# Fitting a nanobody to taurine–pyruvate aminotransferase

The surface this nanobody covers on bacterial taurine–pyruvate aminotransferase is mostly helical, with hydrophobic side chains set among acidic residues and arginines.

Target sequence: MACAVALANIQIIQSQNLVGHVHDDVGPYLAEAYALLGEHPLVGAAETCGLMGALLLVQDKAKLTPFDAAVGIGMVCRGHCFANGLIMRAVGNRMIIAPPLVITRRQIDEMVALIRRCLDLTLADVRRNGWDR

Starting nanobody: QVQLVESGGGLVQAGGSLRLSCAASESISSLDAMGWFRQAPGPEREFVATILWDGGTTYYRNSVKGRFTISRDNAKNTVYLQMNNMKPEDTAVYYCAAGEYFFSVVYGRPDYWGQGTQVTVSS

The predicted pose of the binder on its target:
């Protein structure tokens, strides 16, 4: 049973050219979009590999000063993402997202817009609570 | 075939304001992202601002953030750039741009360019 499901998944990947789609189209497009997220005041690093994206959230961008672990900044940002319909994983001070292989450029535009909105809401929390001091 | 026509350029004193308009020649339902670029004397056309079809998703060059506001009226197929607190370094030819994908436009790869309109900021 497991072998039949694995063969069906491999056939779907090949027939839809999903490797080419990710490598030649949406992967590079996501990398361009994520690079601009790196300009956000909370973002110390923005990195992609294929369709996996990661943002490192920092207290001081110039010095890459981490937030105090007690703040739980990744979970604060995750809370905003959840409230706005974006499911992501918080690992310490990092936000990690892996969209499906079939994602389109238009869906990347929408996803990154949501990420930026959630970063803005998180930044507002940081300033309100004095976590940037 | 979509044509983009800019208007509202001209001379303004430092600290003043101008509003640019860019009208598309026909329905732009396939032009999901619209934006503005500028070119001062020199070879490079510089990104200024981009707005997505939803009217709320925007991205600005850092040097204009807080001073410039991009907006769009989809019913009129028109995008606007409100430029406040203008500085001499804002002097340039301003180009309207439009394309299907937001980040393609941001990175200077739109499907359509306008002809440009001159903006001059005197000190």

All structures and binding effects here are computed rather than measured. Numbering is sequential along each chain, not by an antibody scheme. Each design modifies the template, the best binder so far, and CDR1 to CDR3 are its binding loops.

## Isoleucine in place of Tyr59, lysine in place of Phe102

Q: How does this design compare with the template?

A: It is predicted to bind far worse. In CDR2, Tyr59 touches target Leu36 and hydrogen-bonds to Glu39, while CDR3's Phe102 rests against target Asp109. With both rings replaced, the binder has no reliable placement, so its new contacts are unknown.

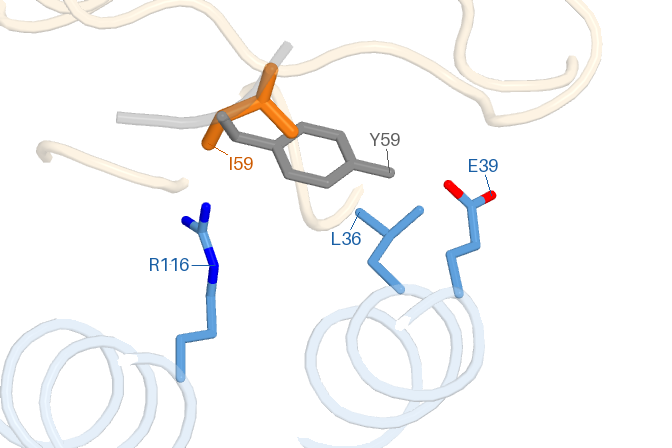
Isoleucine (orange) in place of Tyr59 (gray), with target Leu36, Glu39 and Arg116 (blue). The close-ups each come from a single predicted structure, whose polar contacts are dashed; the text goes by what most predictions agree on, which may be fewer bonds.

## Aspartate in place of Tyr101, phenylalanine in place of Tyr107

Q: Is this CDR3 pair affinity-enhancing, affinity-reducing or neutral?

A: Strongly affinity-reducing, in the prediction. Tyr101 lies against target Tyr29 and Arg105, and Tyr107 hydrogen-bonds to the backbone of target Glu32. Losing the first ring or the second hydroxyl may explain why no clear pose emerges.

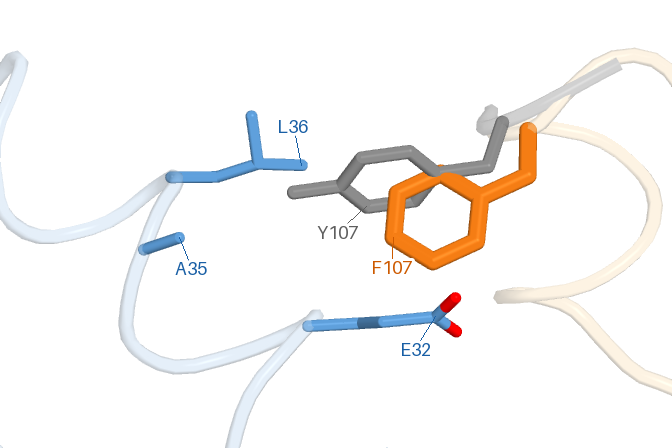
Phenylalanine in place of Tyr107, overlaid on the template's pose beside target Glu32 and Leu36.

## Glutamate in place of Asp32, tyrosine in place of Phe102

Q: Is this a poorer binder than the template?

A: Yes, it is predicted to be much poorer. CDR1's Asp32 forms a salt bridge with target Arg106, and Phe102's backbone bonds to target Tyr29 and Asp109. Both substitutions are conservative, yet the pose becomes uncertain, and the contacts don't say why.

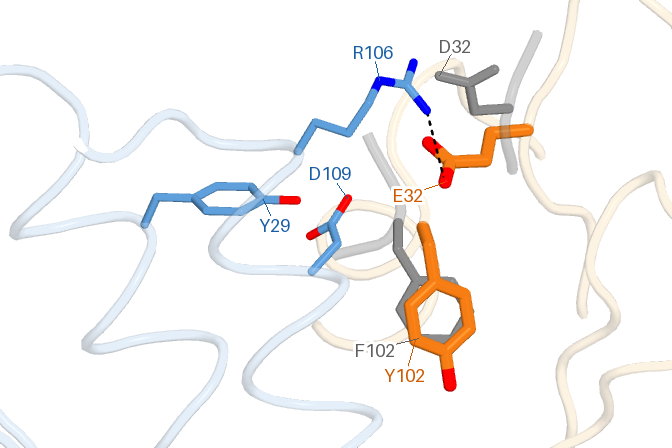
Tyrosine in place of Phe102 and glutamate in place of Asp32, near target Tyr29, Arg106 and Asp109.

## Serine in place of Asp54, valine in place of Phe103

Q: Do these substitutions weaken the binder?

A: No, predicted binding is stronger, and both carry forward. In CDR3, Phe103 spans target Tyr29, Ala33, Leu36, Asp109 and Val112. Valine keeps the first three, reaches target Glu32 and adds a backbone hydrogen bond to Asp109, perhaps because a smaller side chain lets the loop settle closer.

Target Arg106 trades its salt bridge for bonds to the backbones of binder Ser30 and Glu100. Binder position 54 makes no lasting contact either way, though an indirect contribution is possible.

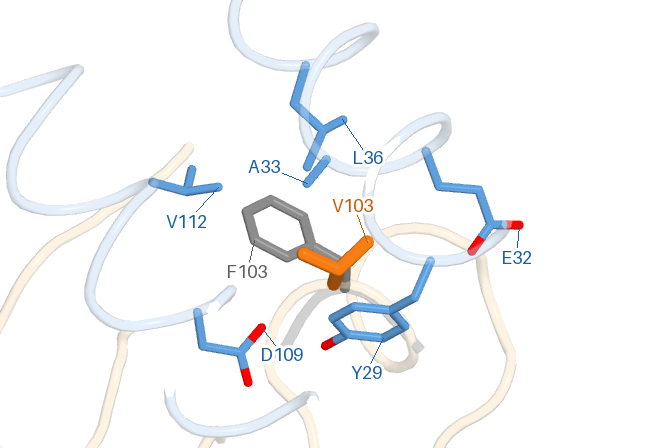
Valine in place of Phe103, among target Tyr29, Ala33, Leu36 and Asp109.

## Phenylalanine in place of Tyr101, alanine in place of Val106, glutamate in place of Arg109

Q: What is the net effect on binding?

A: A large predicted loss, without a dependable pose. Tyr101 loses its hydroxyl, and alanine offers target Leu36 less surface than valine. Binder Arg109 pairs with target Glu32, which glutamate would probably repel.

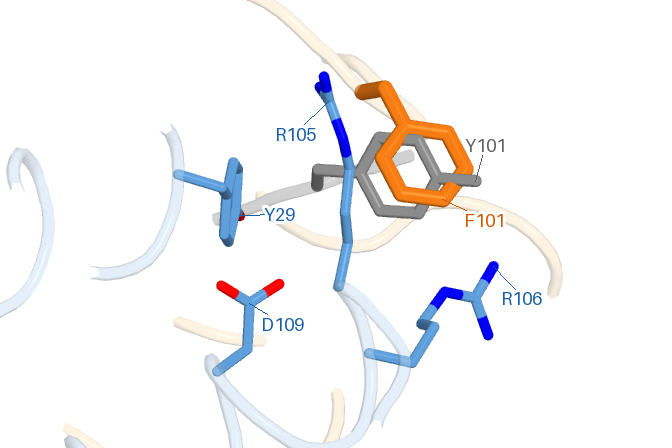
Phenylalanine in place of Tyr101, overlaid on the template's pose beside target Tyr29, Arg105 and Arg106.

## Leucine in place of Thr57, aspartate in place of Tyr59, glutamate in place of Phe102

Q: Does this combination raise binding?

A: No, it sharply lowers predicted binding. The old residues meet target Ala113, Glu39 and Asp109, respectively. The new arrangement is unresolved, but adding acids beside those two acidic residues plausibly causes repulsion.

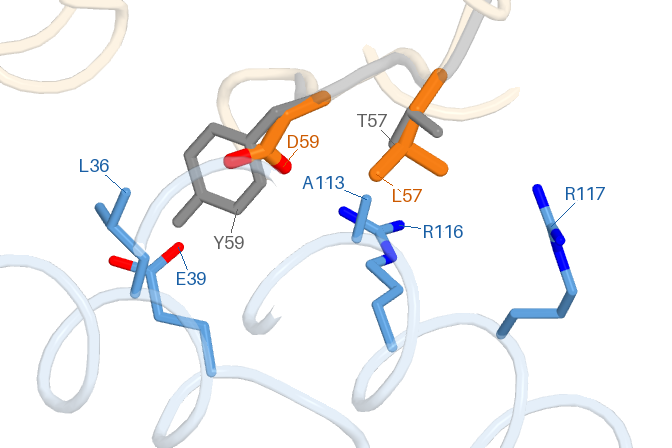
Aspartate in place of Tyr59 and leucine in place of Thr57, overlaid on the template's pose near target Glu39 and Ala113.

## Lysine in place of Tyr101, methionine in place of Phe102, tryptophan in place of Val106

Q: How does binding compare with the template's?

A: It is predicted to be far worse, with no settled pose. Lysine brings positive charge where tyrosine touches target Arg105 and Arg106, and tryptophan may crowd target Leu36. Methionine's effect beside target Asp109 cannot be separated out.

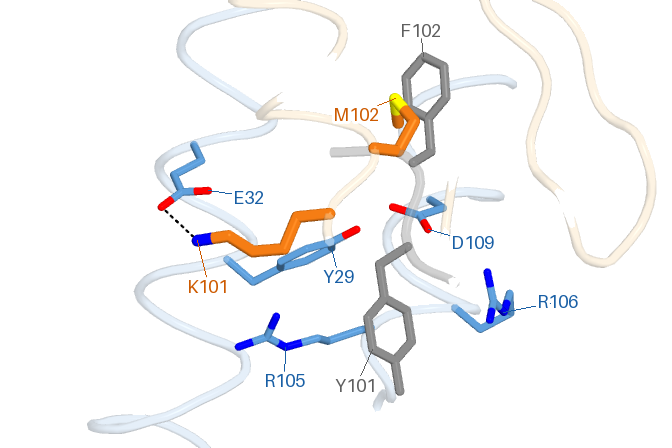
Lysine in place of Tyr101 and methionine in place of Phe102, near target Arg105, Arg106 and Asp109.

## Threonine in place of Ile28, methionine in place of Leu52, glutamate in place of Ser104

Q: Do these enhance affinity, reduce it or leave it alone?

A: They enhance predicted affinity, and all three join the template. Ser104 only grazes target Tyr29 and Arg105, whereas glutamate rests on the ring and forms a salt bridge with the arginine. In CDR2, Leu52 hardly reaches target Ala113, while flexible methionine lies against Asp109 and Glu110.

Either gain could matter, as could binder Asp32's restored bridge to target Arg106. Binder position 28 has no persistent contact before or after.

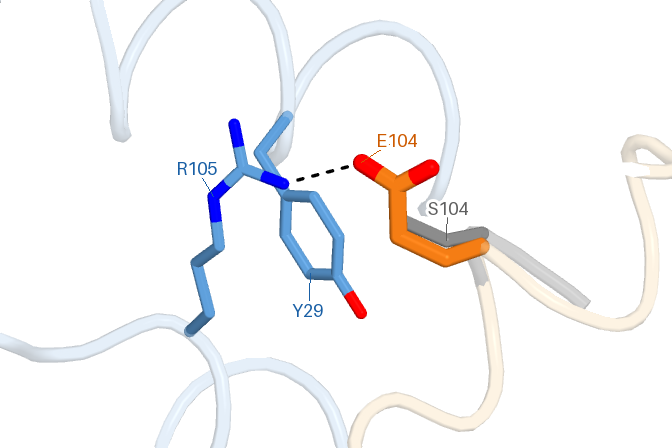
Glutamate in place of Ser104, with target Tyr29 and Arg105.

## Arginine in place of Thr57, tryptophan in place of Phe102, threonine in place of Glu104

Q: Is this design a poorer binder?

A: Yes, far poorer as modelled, and its placement is uncertain. Threonine cannot keep the salt bridge to target Arg105. Arginine and tryptophan may also be too bulky where their predecessors meet target Ala113 and Asp109.

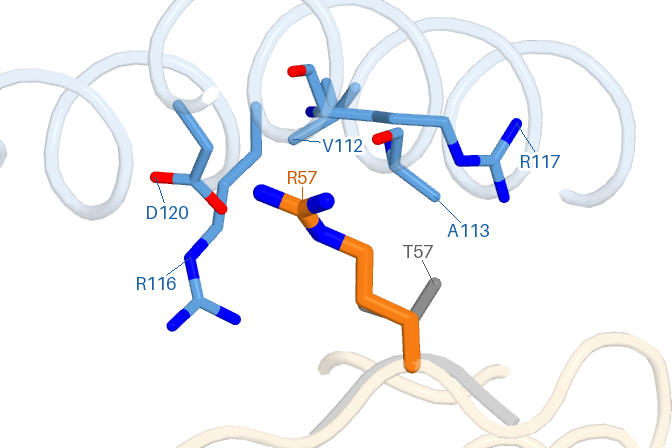
Arginine in place of Thr57, overlaid on the template's pose near target Ala113, Arg116 and Arg117.

## Threonine in place of Tyr101, valine in place of both Glu104 and Tyr107

Q: Does this CDR3 set make binding weaker?

A: Yes, much weaker in the prediction. The old residues cover target Tyr29, Arg105, Glu32 and Leu36. No trustworthy pose results, but these short, branched replacements probably cover less, and none can form a salt bridge.

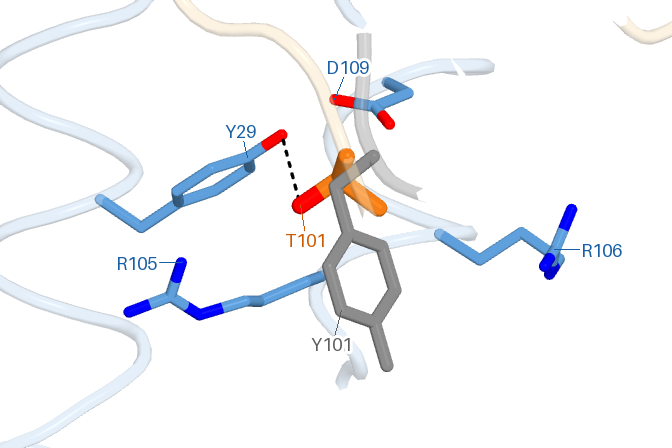
Threonine in place of Tyr101, near target Tyr29 and Arg105.

## Asparagine in place of Tyr59, isoleucine in place of Glu100, leucine in place of Tyr101

Q: What happens to binding overall?

A: There is a large computed loss. Asparagine only brushes target Leu36 and Glu39, giving up tyrosine's packing and hydrogen bond. Isoleucine forfeits Glu100's salt bridge to target Arg106. Leucine still meets target Tyr29 and Arg105, so the other two substitutions may cost more.

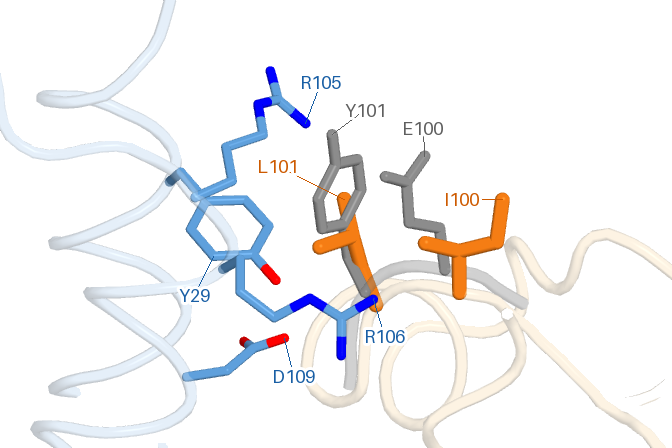
Leucine in place of Tyr101 and isoleucine in place of Glu100, near target Tyr29, Arg105 and Arg106.

## Arginine in place of Asp32, proline in place of Tyr101, lysine in place of Arg109

Q: Do these substitutions improve binding?

A: No, predicted binding falls steeply, leaving no convincing pose. Arginine would likely repel target Arg106, Asp32's partner. Proline removes the ring against target Tyr29 and may distort CDR3, while lysine at least keeps the charge facing target Glu32.

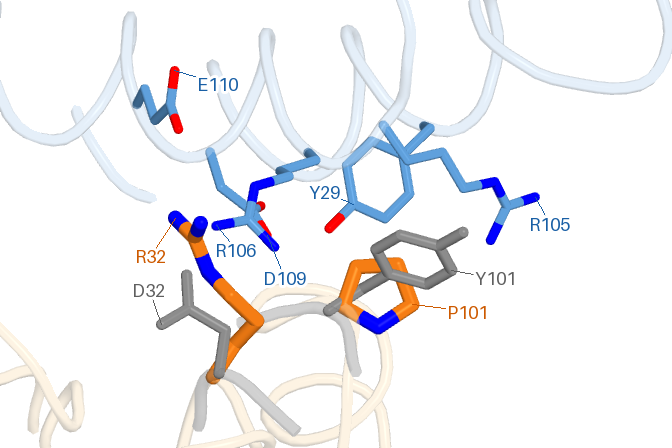
Proline in place of Tyr101 and arginine in place of Asp32, near target Tyr29, Arg105 and Arg106.

## Leucine in place of both Thr57 and Phe102

Q: How does this design fare against the template?

A: It is predicted to bind worse. The leucines preserve the old contacts with target Ala113 and Asp109, so local packing doesn't explain the drop. Binder Tyr59 does lose its hydrogen bond to target Glu39.

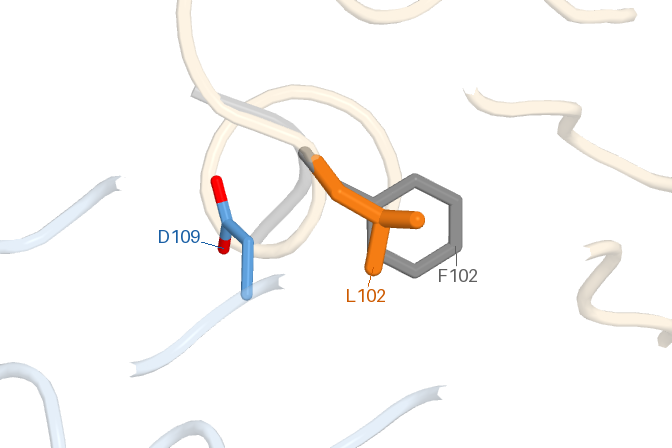
Leucine in place of Phe102, beside target Asp109.

## Leucine in place of each of Thr57, Phe102 and Tyr107

Q: Is this trio affinity-enhancing, affinity-reducing or neutral?

A: Affinity-enhancing, as computed, and all three carry forward. Only Leu107 distinguishes it from the previous design, so that substitution makes the difference in this background. It keeps tyrosine's packing against target Glu32 and Leu36, without the hydrogen bond.

The smaller side chain may let the binder shift. Leu57 now reaches target Glu110 and Leu114 as well as Ala113, and Leu102 holds target Asp109. Binder Tyr59 loses its earlier contacts, but in the framework, Asn62 and the backbone of Tyr60 gain hydrogen bonds to target Arg116.

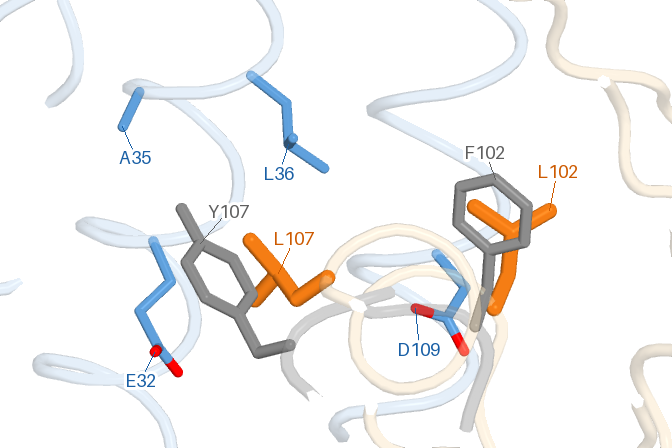
Leucine in place of Tyr107 and Phe102, with target Glu32, Leu36 and Asp109.

## Glutamate in place of Val103, proline in place of Leu107, valine in place of Arg109

Q: Does this design bind more poorly than the template?

A: Yes, far more poorly by prediction, and it cannot be placed reliably. Glutamate would put a charge in valine's hydrophobic seat among target Tyr29, Ala33 and Leu36. Proline may bend the loop beside target Leu36, and valine cannot replace Arg109's bridge to target Glu32.

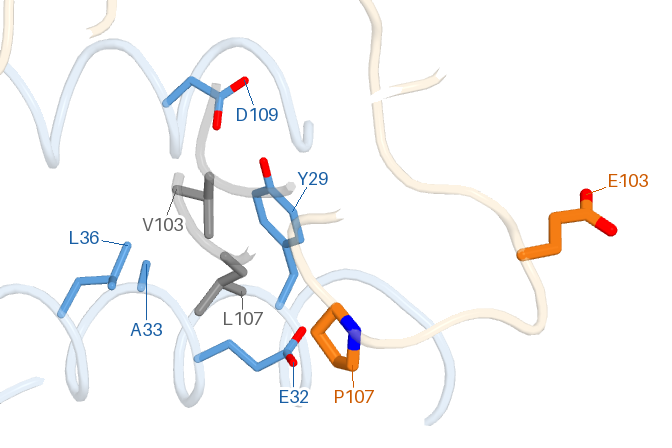
Glutamate in place of Val103 and proline in place of Leu107, overlaid on the template's pose near target Tyr29, Glu32 and Leu36.

## What this target wants

The best design is the one with three new leucines, predicted to bind far better than the start. It carries Thr28, Met52, Ser54, Leu57, Leu102, Val103, Glu104 and Leu107.

Final sequence: QVQLVESGGGLVQAGGSLRLSCAASESTSSLDAMGWFRQAPGPEREFVATIMWSGGLTYYRNSVKGRFTISRDNAKNTVYLQMNNMKPEDTAVYYCAAGEYLVEVVLGRPDYWGQGTQVTVSS

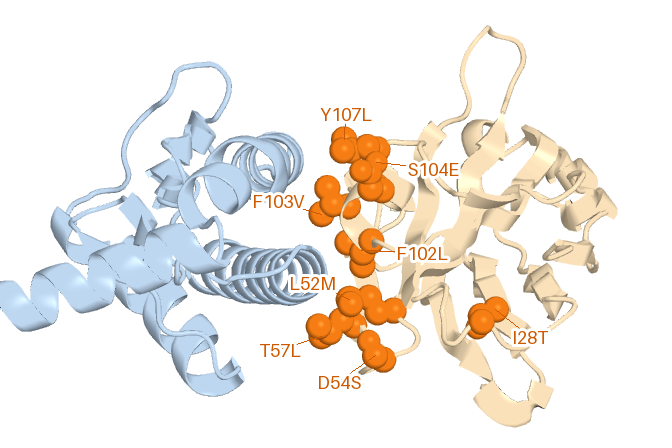
The final complex, with the target pale blue, the binder pale orange and substituted side chains as orange spheres.

The predictions favor compact hydrophobic side chains at binder positions 103, 106 and 107 around target Leu36, with the backbone at binder positions 102 and 103 bonding to target Asp109. They also favor matched charges: binder Asp32 with target Arg106, binder Glu104 with target Arg105, and binder Arg109 with target Glu32. The binder's Met52 and Leu57 extend the packing, and its framework adds polar contacts to target Arg116 and Asp120.

Designs that reverse those charges, put an acid in the hydrophobic patch, or replace binder Tyr59 or Tyr101 are all predicted to bind far worse. Each carries several substitutions, so these cautions apply most firmly to the combinations tried.